Recognition of an S4 domain protein by a nanobody

The target is an RNA-binding S4 domain-containing protein from Acetobacteraceae, or possibly one domain of it: MTLFPLSSALCRLGLAGSPQEAQALIRLELVRIDGDRATASASVGYGVTISLRNGPSAVVSRQAMGVR

The starting binder is a nanobody, numbered sequentially along its chain rather than by an antibody convention: QVQLVESGGGLVQAGGSLRLSCAASGSIRNFVFLGWYRQAPGKQRELVAAIFLSGYISYADSVKGRFTISRDNAKNTVYLQMNSLKPGDTAVYYCNLESASGSDDEEYWGQGTQVTVSS

This is the structural model for those sequences.
Amino acid sequence: MTLFPLSSALCRLGLAGSPQEAQALIRLELVRIDGDRATASASVGYGVTISLRNGPSAVVSRQAMGVR
Amino acid sequence: QVQLVESGGGLVQAGGSLRLSCAASGSIRNFVFLGWYRQAPGKQRELVAAIFLSGYISYADSVKGRFTISRDNAKNTVYLQMNSLKPGDTAVYYCNLESASGSDDEEYWGQGTQVTVSS
């Protein structure tokens, strides 16, 4: 079972432009995991939808994460 | 070190407009967070609007459709255009910028500018 730290997933999905931006998004409670609030220590697996409040979203998939 | 100077606050009647400016002493091109907070007497400081390096922009629900955040990288300045002002928008407004390095020394705050909206 593959899990990604939320901040890493945000960067790899293009929802954050840097690790520092990802941490700011999480700290400000702007990130949702399948529509629910995310904690700073959250991890996500394949099939989960990560979204920004009133913003873009992406699904954690093998293609989206750049894994073959 | 980056220093921030806010301006544009003042007294305005309800329904009026103000434009706040936050001028930085250095380049803001690579900052990961450019934001405006506000704090009314007796209340906690709240995020009003922010631009992130990725281009994502967030607004507080109470100001959506009325406030617009923007930046001018050539002038190293962040703006907050405030339209249709209400007495509930009365607060001290603070500019807060965070650089890409992520250390505590890379977060910058202005001293604040007062906005007062009279009915």
């Amino acid at each position: 079972m593959t899990l990604f730290p939320l901040s890493s997933a945000l960067c790899r999905l293009g929802l954050a432009g840097s690790p520092q931006e990802a941490q700011a998004l999480i700290r400000l409670e702007l990130v949702r995991i399948d529509g629910d609030r995310a904690t700073a220590s959250a991890s996500v697996g394949y099939g989960v939808t990560i979204s920004l409040r009133n913003g873009p979203s992406a699904v954690v998939s093998r293609q989206a994460m750049g894994v073959r | 070190q980056v220093q921030l100077v806010e301006s544009g606050g003042g007294l305005v009647q309800a329904g009026g407009s103000l434009r706040l400016s936050c001028a930085a002493s250095g380049s803001i091109r690579n900052f990961v967070f450019l934001g405006w907070y506000r704090q009314a007497p007796g209340k906690q400081r709240e995020l009003v609007a922010a631009i992130f390096l990725s281009g994502y922009i967030s607004y507080a629900d109470s100001v959506k459709g009325r406030f617009t955040i923007s930046r001018d990288n050539a002038k190293n300045t962040v703006y907050l255009q405030m339209n249709s002002l209400k007495p509930g928008d009365t607060a001290v407004y603070y500019c807060n910028l965070e650089s890409a390095s992520g250390s505590d020394d890379e977060e910058y705050w202005g001293q604040g500018t007062q906005v007062t909206v009279s009915s």

The site includes a target helix bearing Gln20, Glu21, Ala24, Leu25, Arg27 and Leu28, with neighbouring loop and strand residues. From the nanobody's CDR2, Phe52 lies against the helix, Ser54 hydrogen-bonds to target Glu21, and Tyr56 reaches target Leu25, Leu52 and Pro56. CDR1 adds packing through Val32 and Phe33, while binder Asp61 and Glu98 pair with target Arg53 and Arg27, respectively. All structures and outcomes here are computed, not measured, and real binding may differ. Each variant is built on and compared with the best design so far, called the current lead.

The first variant, Tyr56Gln in CDR2, is predicted to weaken binding. The tyrosine rests on target Leu25, Leu52 and Pro56 and hydrogen-bonds to the backbone of Arg53. Glutamine can form hydrogen bonds but lacks a broad nonpolar face, and the variant has no reliable docking geometry.

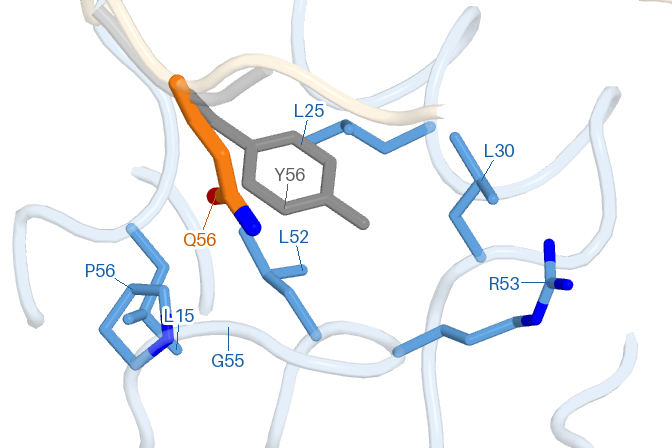
Tyr56Gln, overlaid on the earlier pose near target Leu25, Leu52 and Pro56, with the old side chain gray, the new one orange and target residues blue. Only one of the repeated predictions is pictured each time, with dashes for its possible hydrogen bonds; only those that persist from model to model count as bonds in the text.

With Tyr56Arg, predicted affinity is lower, and the pose is again uncertain. Arginine is long enough to span this patch, but a flexible, charged chain is probably a poor substitute for a ring among leucines.

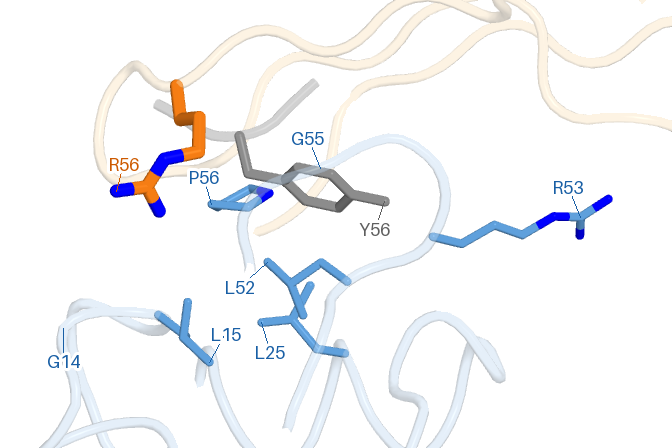
Tyr56Arg with target Leu25, Leu52, Arg53 and Pro56.

Tyr56Asn gives a predicted loss, without a dependable model of the complex. Three polar replacements of different lengths now agree, suggesting that the tyrosine's ring matters and hydrogen-bonding capacity alone is insufficient. Tyr56 stays.

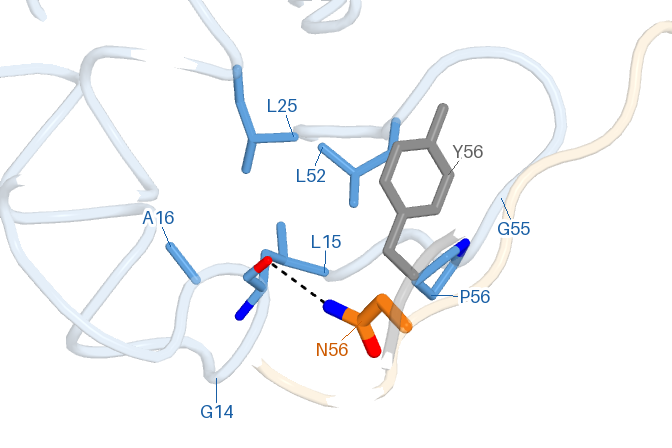
Tyr56Asn with target Leu15, Leu25, Leu52 and Pro56.

Ser54Arg and Ser58Asp in CDR2, combined with Glu98Asp in CDR3, are predicted to weaken binding. In the current lead, Ser54 hydrogen-bonds to target Glu21 beside Ala16, Ser58 touches target Leu30, and Glu98 pairs with target Arg27. Arginine might crowd the space at 54, or aspartate fall short at 98, but the new pose is unresolved and no single mutation can be blamed.

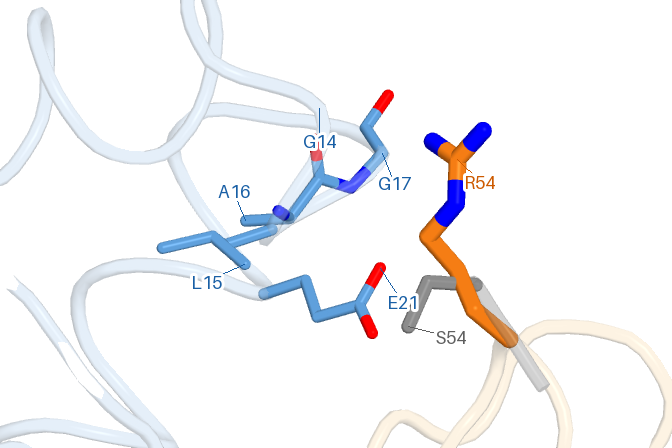
Ser54Arg with target Ala16, Gly17 and Glu21.

The variant carrying Val32Ala in CDR1, Phe52His in CDR2 and Ser101Asn in CDR3 is predicted to bind more weakly. Val32 covers target Gln20 and Glu21, and Phe52 contacts Glu21, Ala24, Leu25, Leu28 and Leu30, whereas Ser101 only grazes Gln20. Reduced nonpolar packing is a plausible cause, although no trustworthy pose emerges to show it.

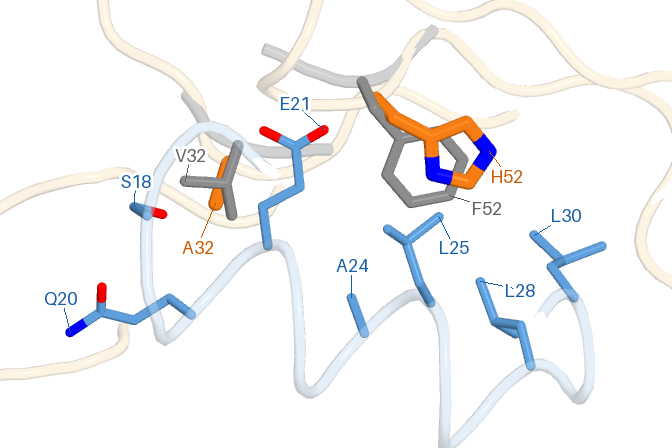
Phe52His and Val32Ala, overlaid on the earlier pose with target Gln20, Glu21, Leu25 and Leu28.

Ser58Asp on its own is predicted to strengthen binding. Aspartate keeps the contact with target Leu30 and adds a salt bridge to target Arg53, which loses its pairing with binder Asp61. The arginine may simply be better served from position 58. This variant becomes the current lead, showing that an unfavorable combination can conceal a useful mutation.

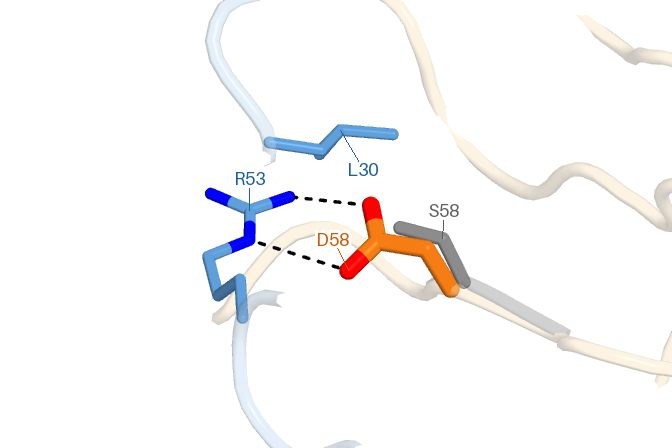
Ser58Asp with target Leu30 and Arg53.

Phe52Tyr brings a large predicted loss. The phenylalanine sits against target Ala24, Leu25, Leu28 and Leu30, as well as Glu21, and with tyrosine the binder cannot be placed reliably. The only addition is a hydroxyl, which presumably finds too little room or no polar partner in these largely hydrophobic surroundings.

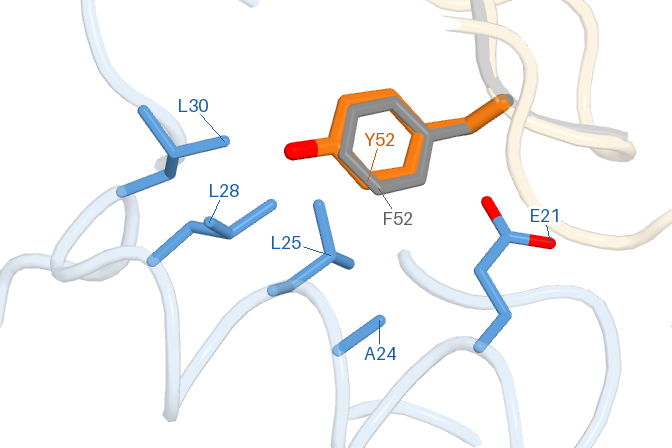
Phe52Tyr, overlaid on the earlier pose with target Ala24, Leu25, Leu28 and Leu30.

For Ser54Leu and Tyr56Asn with Ala100Leu in CDR3, predicted binding is greatly reduced. The mutations remove the hydroxyl facing target Glu21, take the ring off target Leu25, Leu52 and Pro56, and enlarge a residue that skims target Gln20. The pose is undetermined. Tyr56Asn is unfavorable alone, and the other two may compound it.

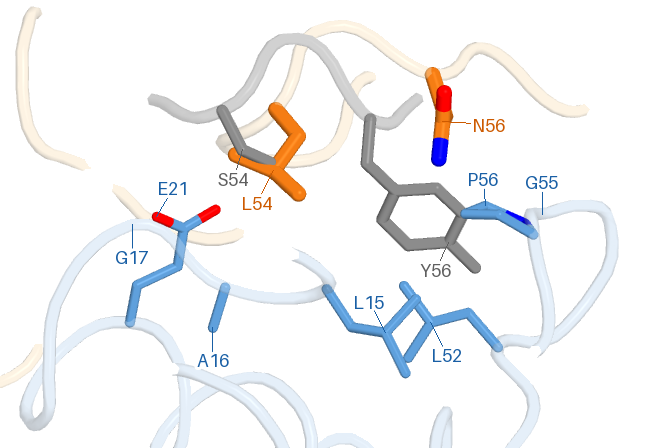
Tyr56Asn and Ser54Leu with target Ala16, Glu21, Leu52 and Pro56.

Asp58Glu leaves predicted binding essentially unchanged. Glutamate retains the contacts with target Leu30 and Arg53 and also hydrogen-bonds to target Asn54. Binder Tyr56 shifts its hydrogen bond from the backbone of Arg53 to that of Asn54, and binder Asp61 regains its salt bridge. The added contacts bring no net advantage, suggesting that either acid suffices. Asp58 is kept.

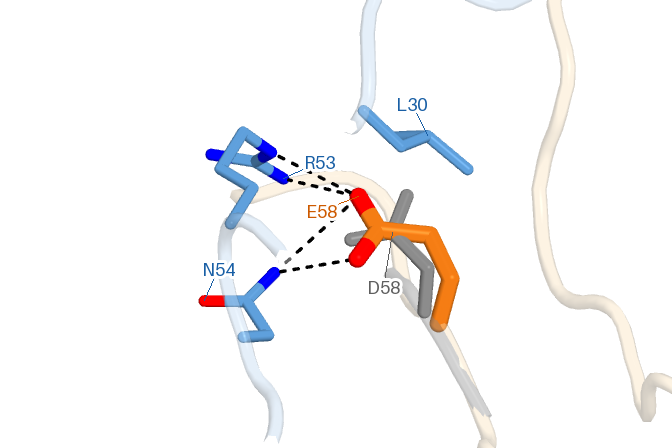
Asp58Glu with target Leu30, Arg53 and Asn54.

With Glu98Gln, predicted affinity is about the same. The salt bridge to target Arg27 becomes a hydrogen bond, so a neutral partner of similar length appears adequate here. The current lead retains Glu98.

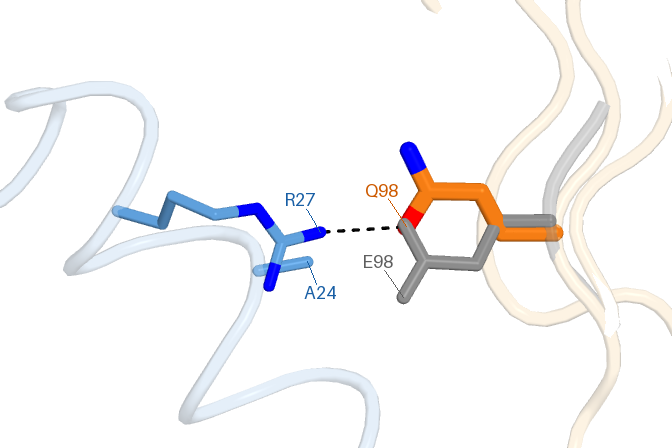
Glu98Gln with target Ala24 and Arg27.

Glu107Gln in CDR3 is predicted to strengthen binding. The glutamate has no persistent contact with the target, and the glutamine only brushes Arg27, so the contacts do not explain the gain. The mutation is carried forward.

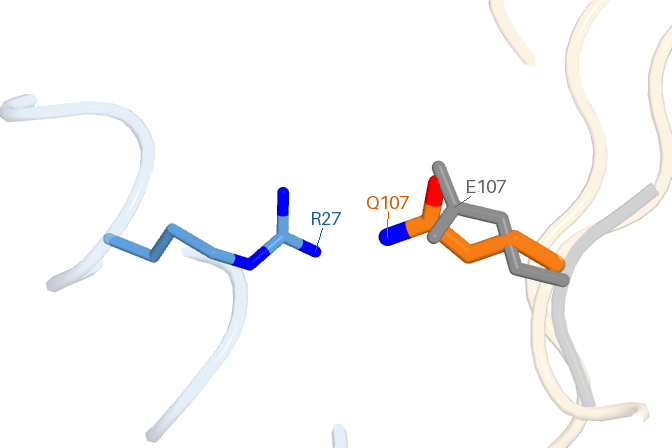
Glu107Gln with target Arg27.

The Asp105Val variant, also in CDR3, is predicted to bind more tightly. Aspartate makes no lasting contact, whereas valine packs against target Gln20. Binder Val32 and Ala100 also settle against that glutamine, and Gly102 forms a backbone hydrogen bond to it. Replacing a charge with a compact nonpolar group seems to let the loop close around Gln20. This becomes the current lead.

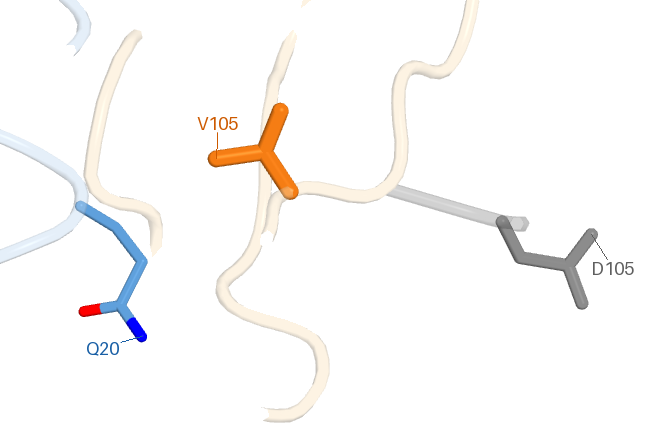
Asp105Val with target Gln20, the old binder overlaid on the new pose.

Combining Phe52Met and Leu53Lys in CDR2 with Gly102Thr in CDR3 is predicted to weaken binding sharply. Methionine keeps target Glu21, Ala24 and Leu25 but loses Leu28 and Leu30, while lysine, like the leucine before it, hardly meets the target. Thr102 lacks the backbone hydrogen bond to target Gln20, and binder Val105 and Tyr56 lose their packing on Gln20 and Pro56, respectively. New polar contacts from binder Asp58, Asp61 and Lys64 to the target's Arg53–Asn54 loop apparently cannot compensate. The individual mutations' shares remain unknown.

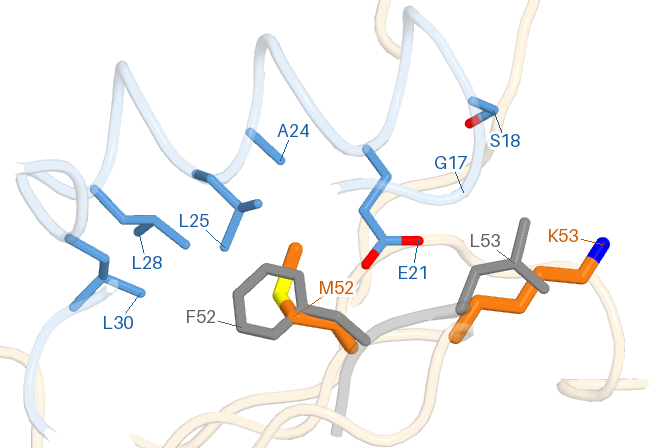
Phe52Met and Leu53Lys with target Glu21, Leu25, Leu28 and Leu30.

Leu53Phe makes no appreciable difference to predicted affinity. Leucine skirts target Gly17, Ser18 and Glu21, and phenylalanine leans on Gly17. Extra bulk seems to earn little at this edge of the interface, and the mutation is not adopted.

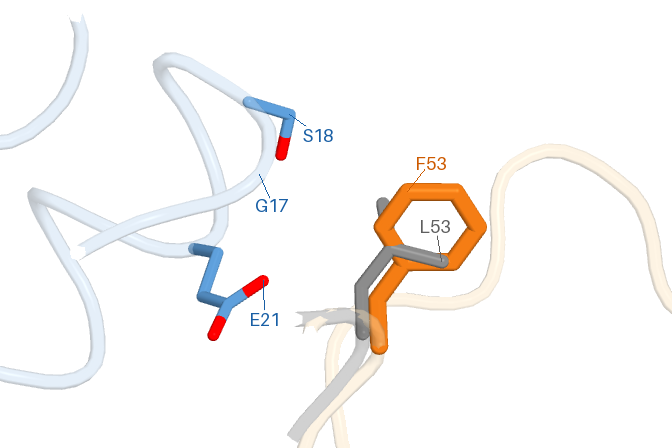
Leu53Phe with target Gly17, Ser18 and Glu21.

After Ser103Ala in CDR3, predicted binding is unchanged. Both residues make only glancing contact with target Gln20 and Gln23, so the serine hydroxyl appears to contribute little. The current lead stands.

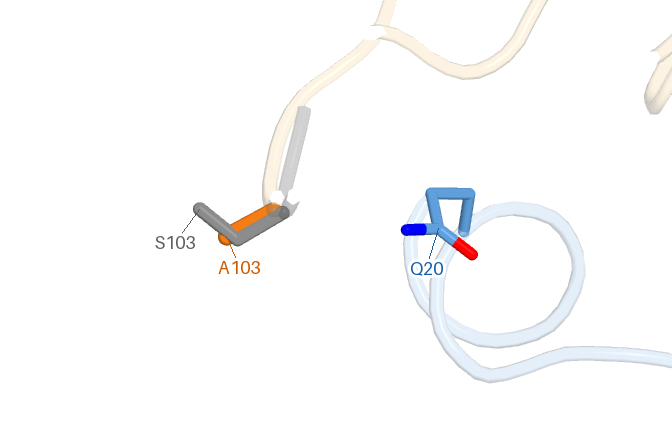
Ser103Ala with target Gln20.

Leu53Gly, Ser54Thr and Ser103Tyr together give a predicted gain. Threonine preserves the serine's side-chain and backbone hydrogen bonds to target Glu21 and its contact with Ala16, while adding packing on Glu21. Gly53 and Tyr103 remain marginal to the interface. Elsewhere, binder Phe33 gains target Ala24, and binder Asp61 again pairs with target Arg53. Threonine's extra methyl offers one explanation, but no variant isolates it. All three mutations enter the current lead.

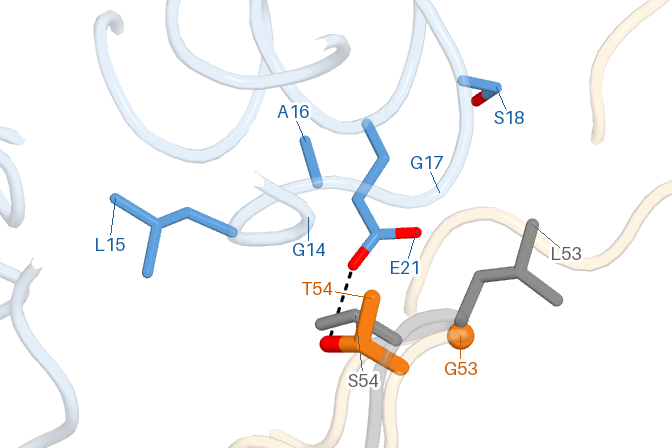
Ser54Thr and Leu53Gly with target Ala16, Gly17 and Glu21.

With Asp58Val, predicted binding is reduced. Valine still touches target Leu30 but cannot form the salt bridge to target Arg53, and a new hydrogen bond from binder Lys64 to target Asn54 does not make up the difference. Since aspartate and glutamate both outperform or match an improvement over serine, negative charge is probably what this position rewards. Asp58 stays.

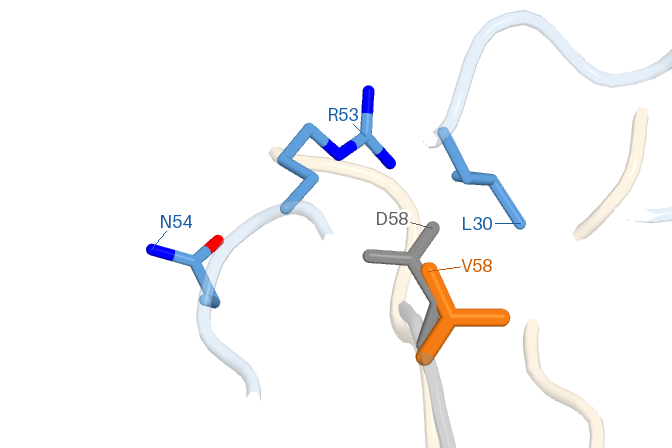
Asp58Val with target Leu30, Arg53 and Asn54.

Gly53Pro is predicted to bind about as tightly as the current lead. Proline packs on target Glu21, but binder Thr54 loses its backbone hydrogen bond to that residue and binder Phe33 loses target Ala24. These changes may offset one another, and Gly53 is retained.

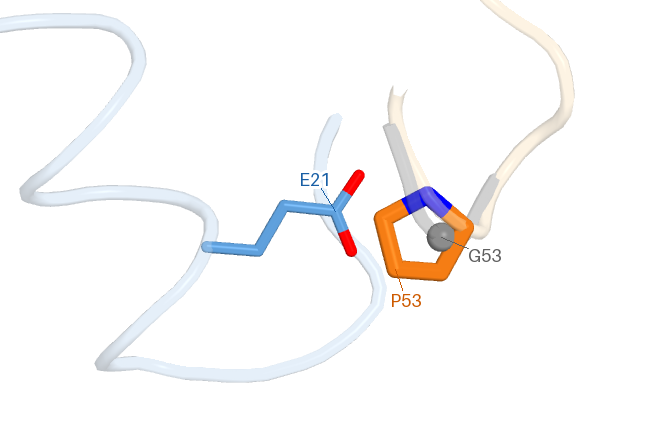
Gly53Pro with target Glu21.

For Tyr56Leu, Asp58Phe and Gly102Leu in combination, predicted affinity is far lower. The mutations replace the ring lying on target Leu25, Leu52, Gly55 and Pro56, the acid paired with target Arg53, and the glycine whose backbone bonds to target Gln20. No credible pose remains to separate their effects, but added hydrophobicity does not appear to substitute for these specific contacts.

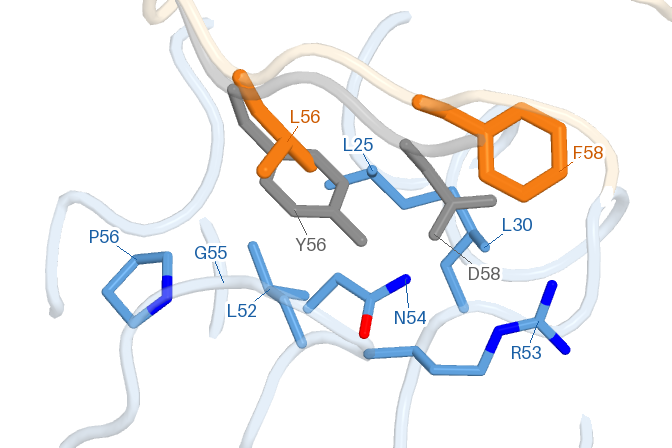
Tyr56Leu and Asp58Phe with target Leu25, Leu30, Arg53 and Pro56.

The best design overall carries Leu53Gly, Ser54Thr, Ser58Asp, Ser103Tyr, Asp105Val and Glu107Gln. Its interface is modelled with confidence, and its predicted binding is greatly improved over the start. Its sequence is: QVQLVESGGGLVQAGGSLRLSCAASGSIRNFVFLGWYRQAPGKQRELVAAIFGTGYIDYADSVKGRFTISRDNAKNTVYLQMNSLKPGDTAVYYCNLESASGYDVEQYWGQGTQVTVSS

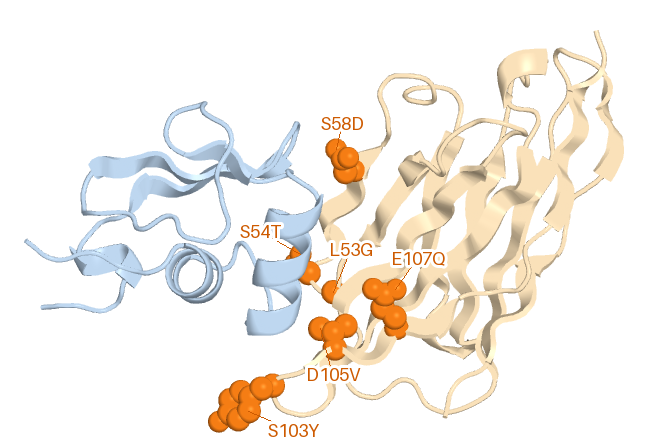
The whole final complex, with the target pale blue, the binder pale orange and side chains that differ from the start as orange spheres.

The predictions favor two aromatic anchors in CDR2: Phe52 on the target's hydrophobic patch of Ala24, Leu25, Leu28 and Leu30, and Tyr56 across target Leu25, Leu52 and Pro56. Binder Phe33 and Leu47 extend the packing onto target Leu28. Around this core, they favor a small hydroxyl-bearing residue at binder position 54 for target Glu21, an acid at 58 for target Arg53, and glutamate or glutamine at 98 for target Arg27. Target Gln20 is best enclosed by binder Val32, Ala100 and Val105, with the backbone of Gly102 supplying a hydrogen bond. Glutamine is preferred to glutamate at 107, for unclear reasons, while binder positions 53 and 103 accept varied side chains.

The changes to avoid, on these predictions, are a hydroxyl on the ring at 52, polar nonaromatic residues at 56 and removal of the charge at 58. Bulky residues at 54 and replacements for Gly102 also warrant caution, although they appear only in combination with other mutations.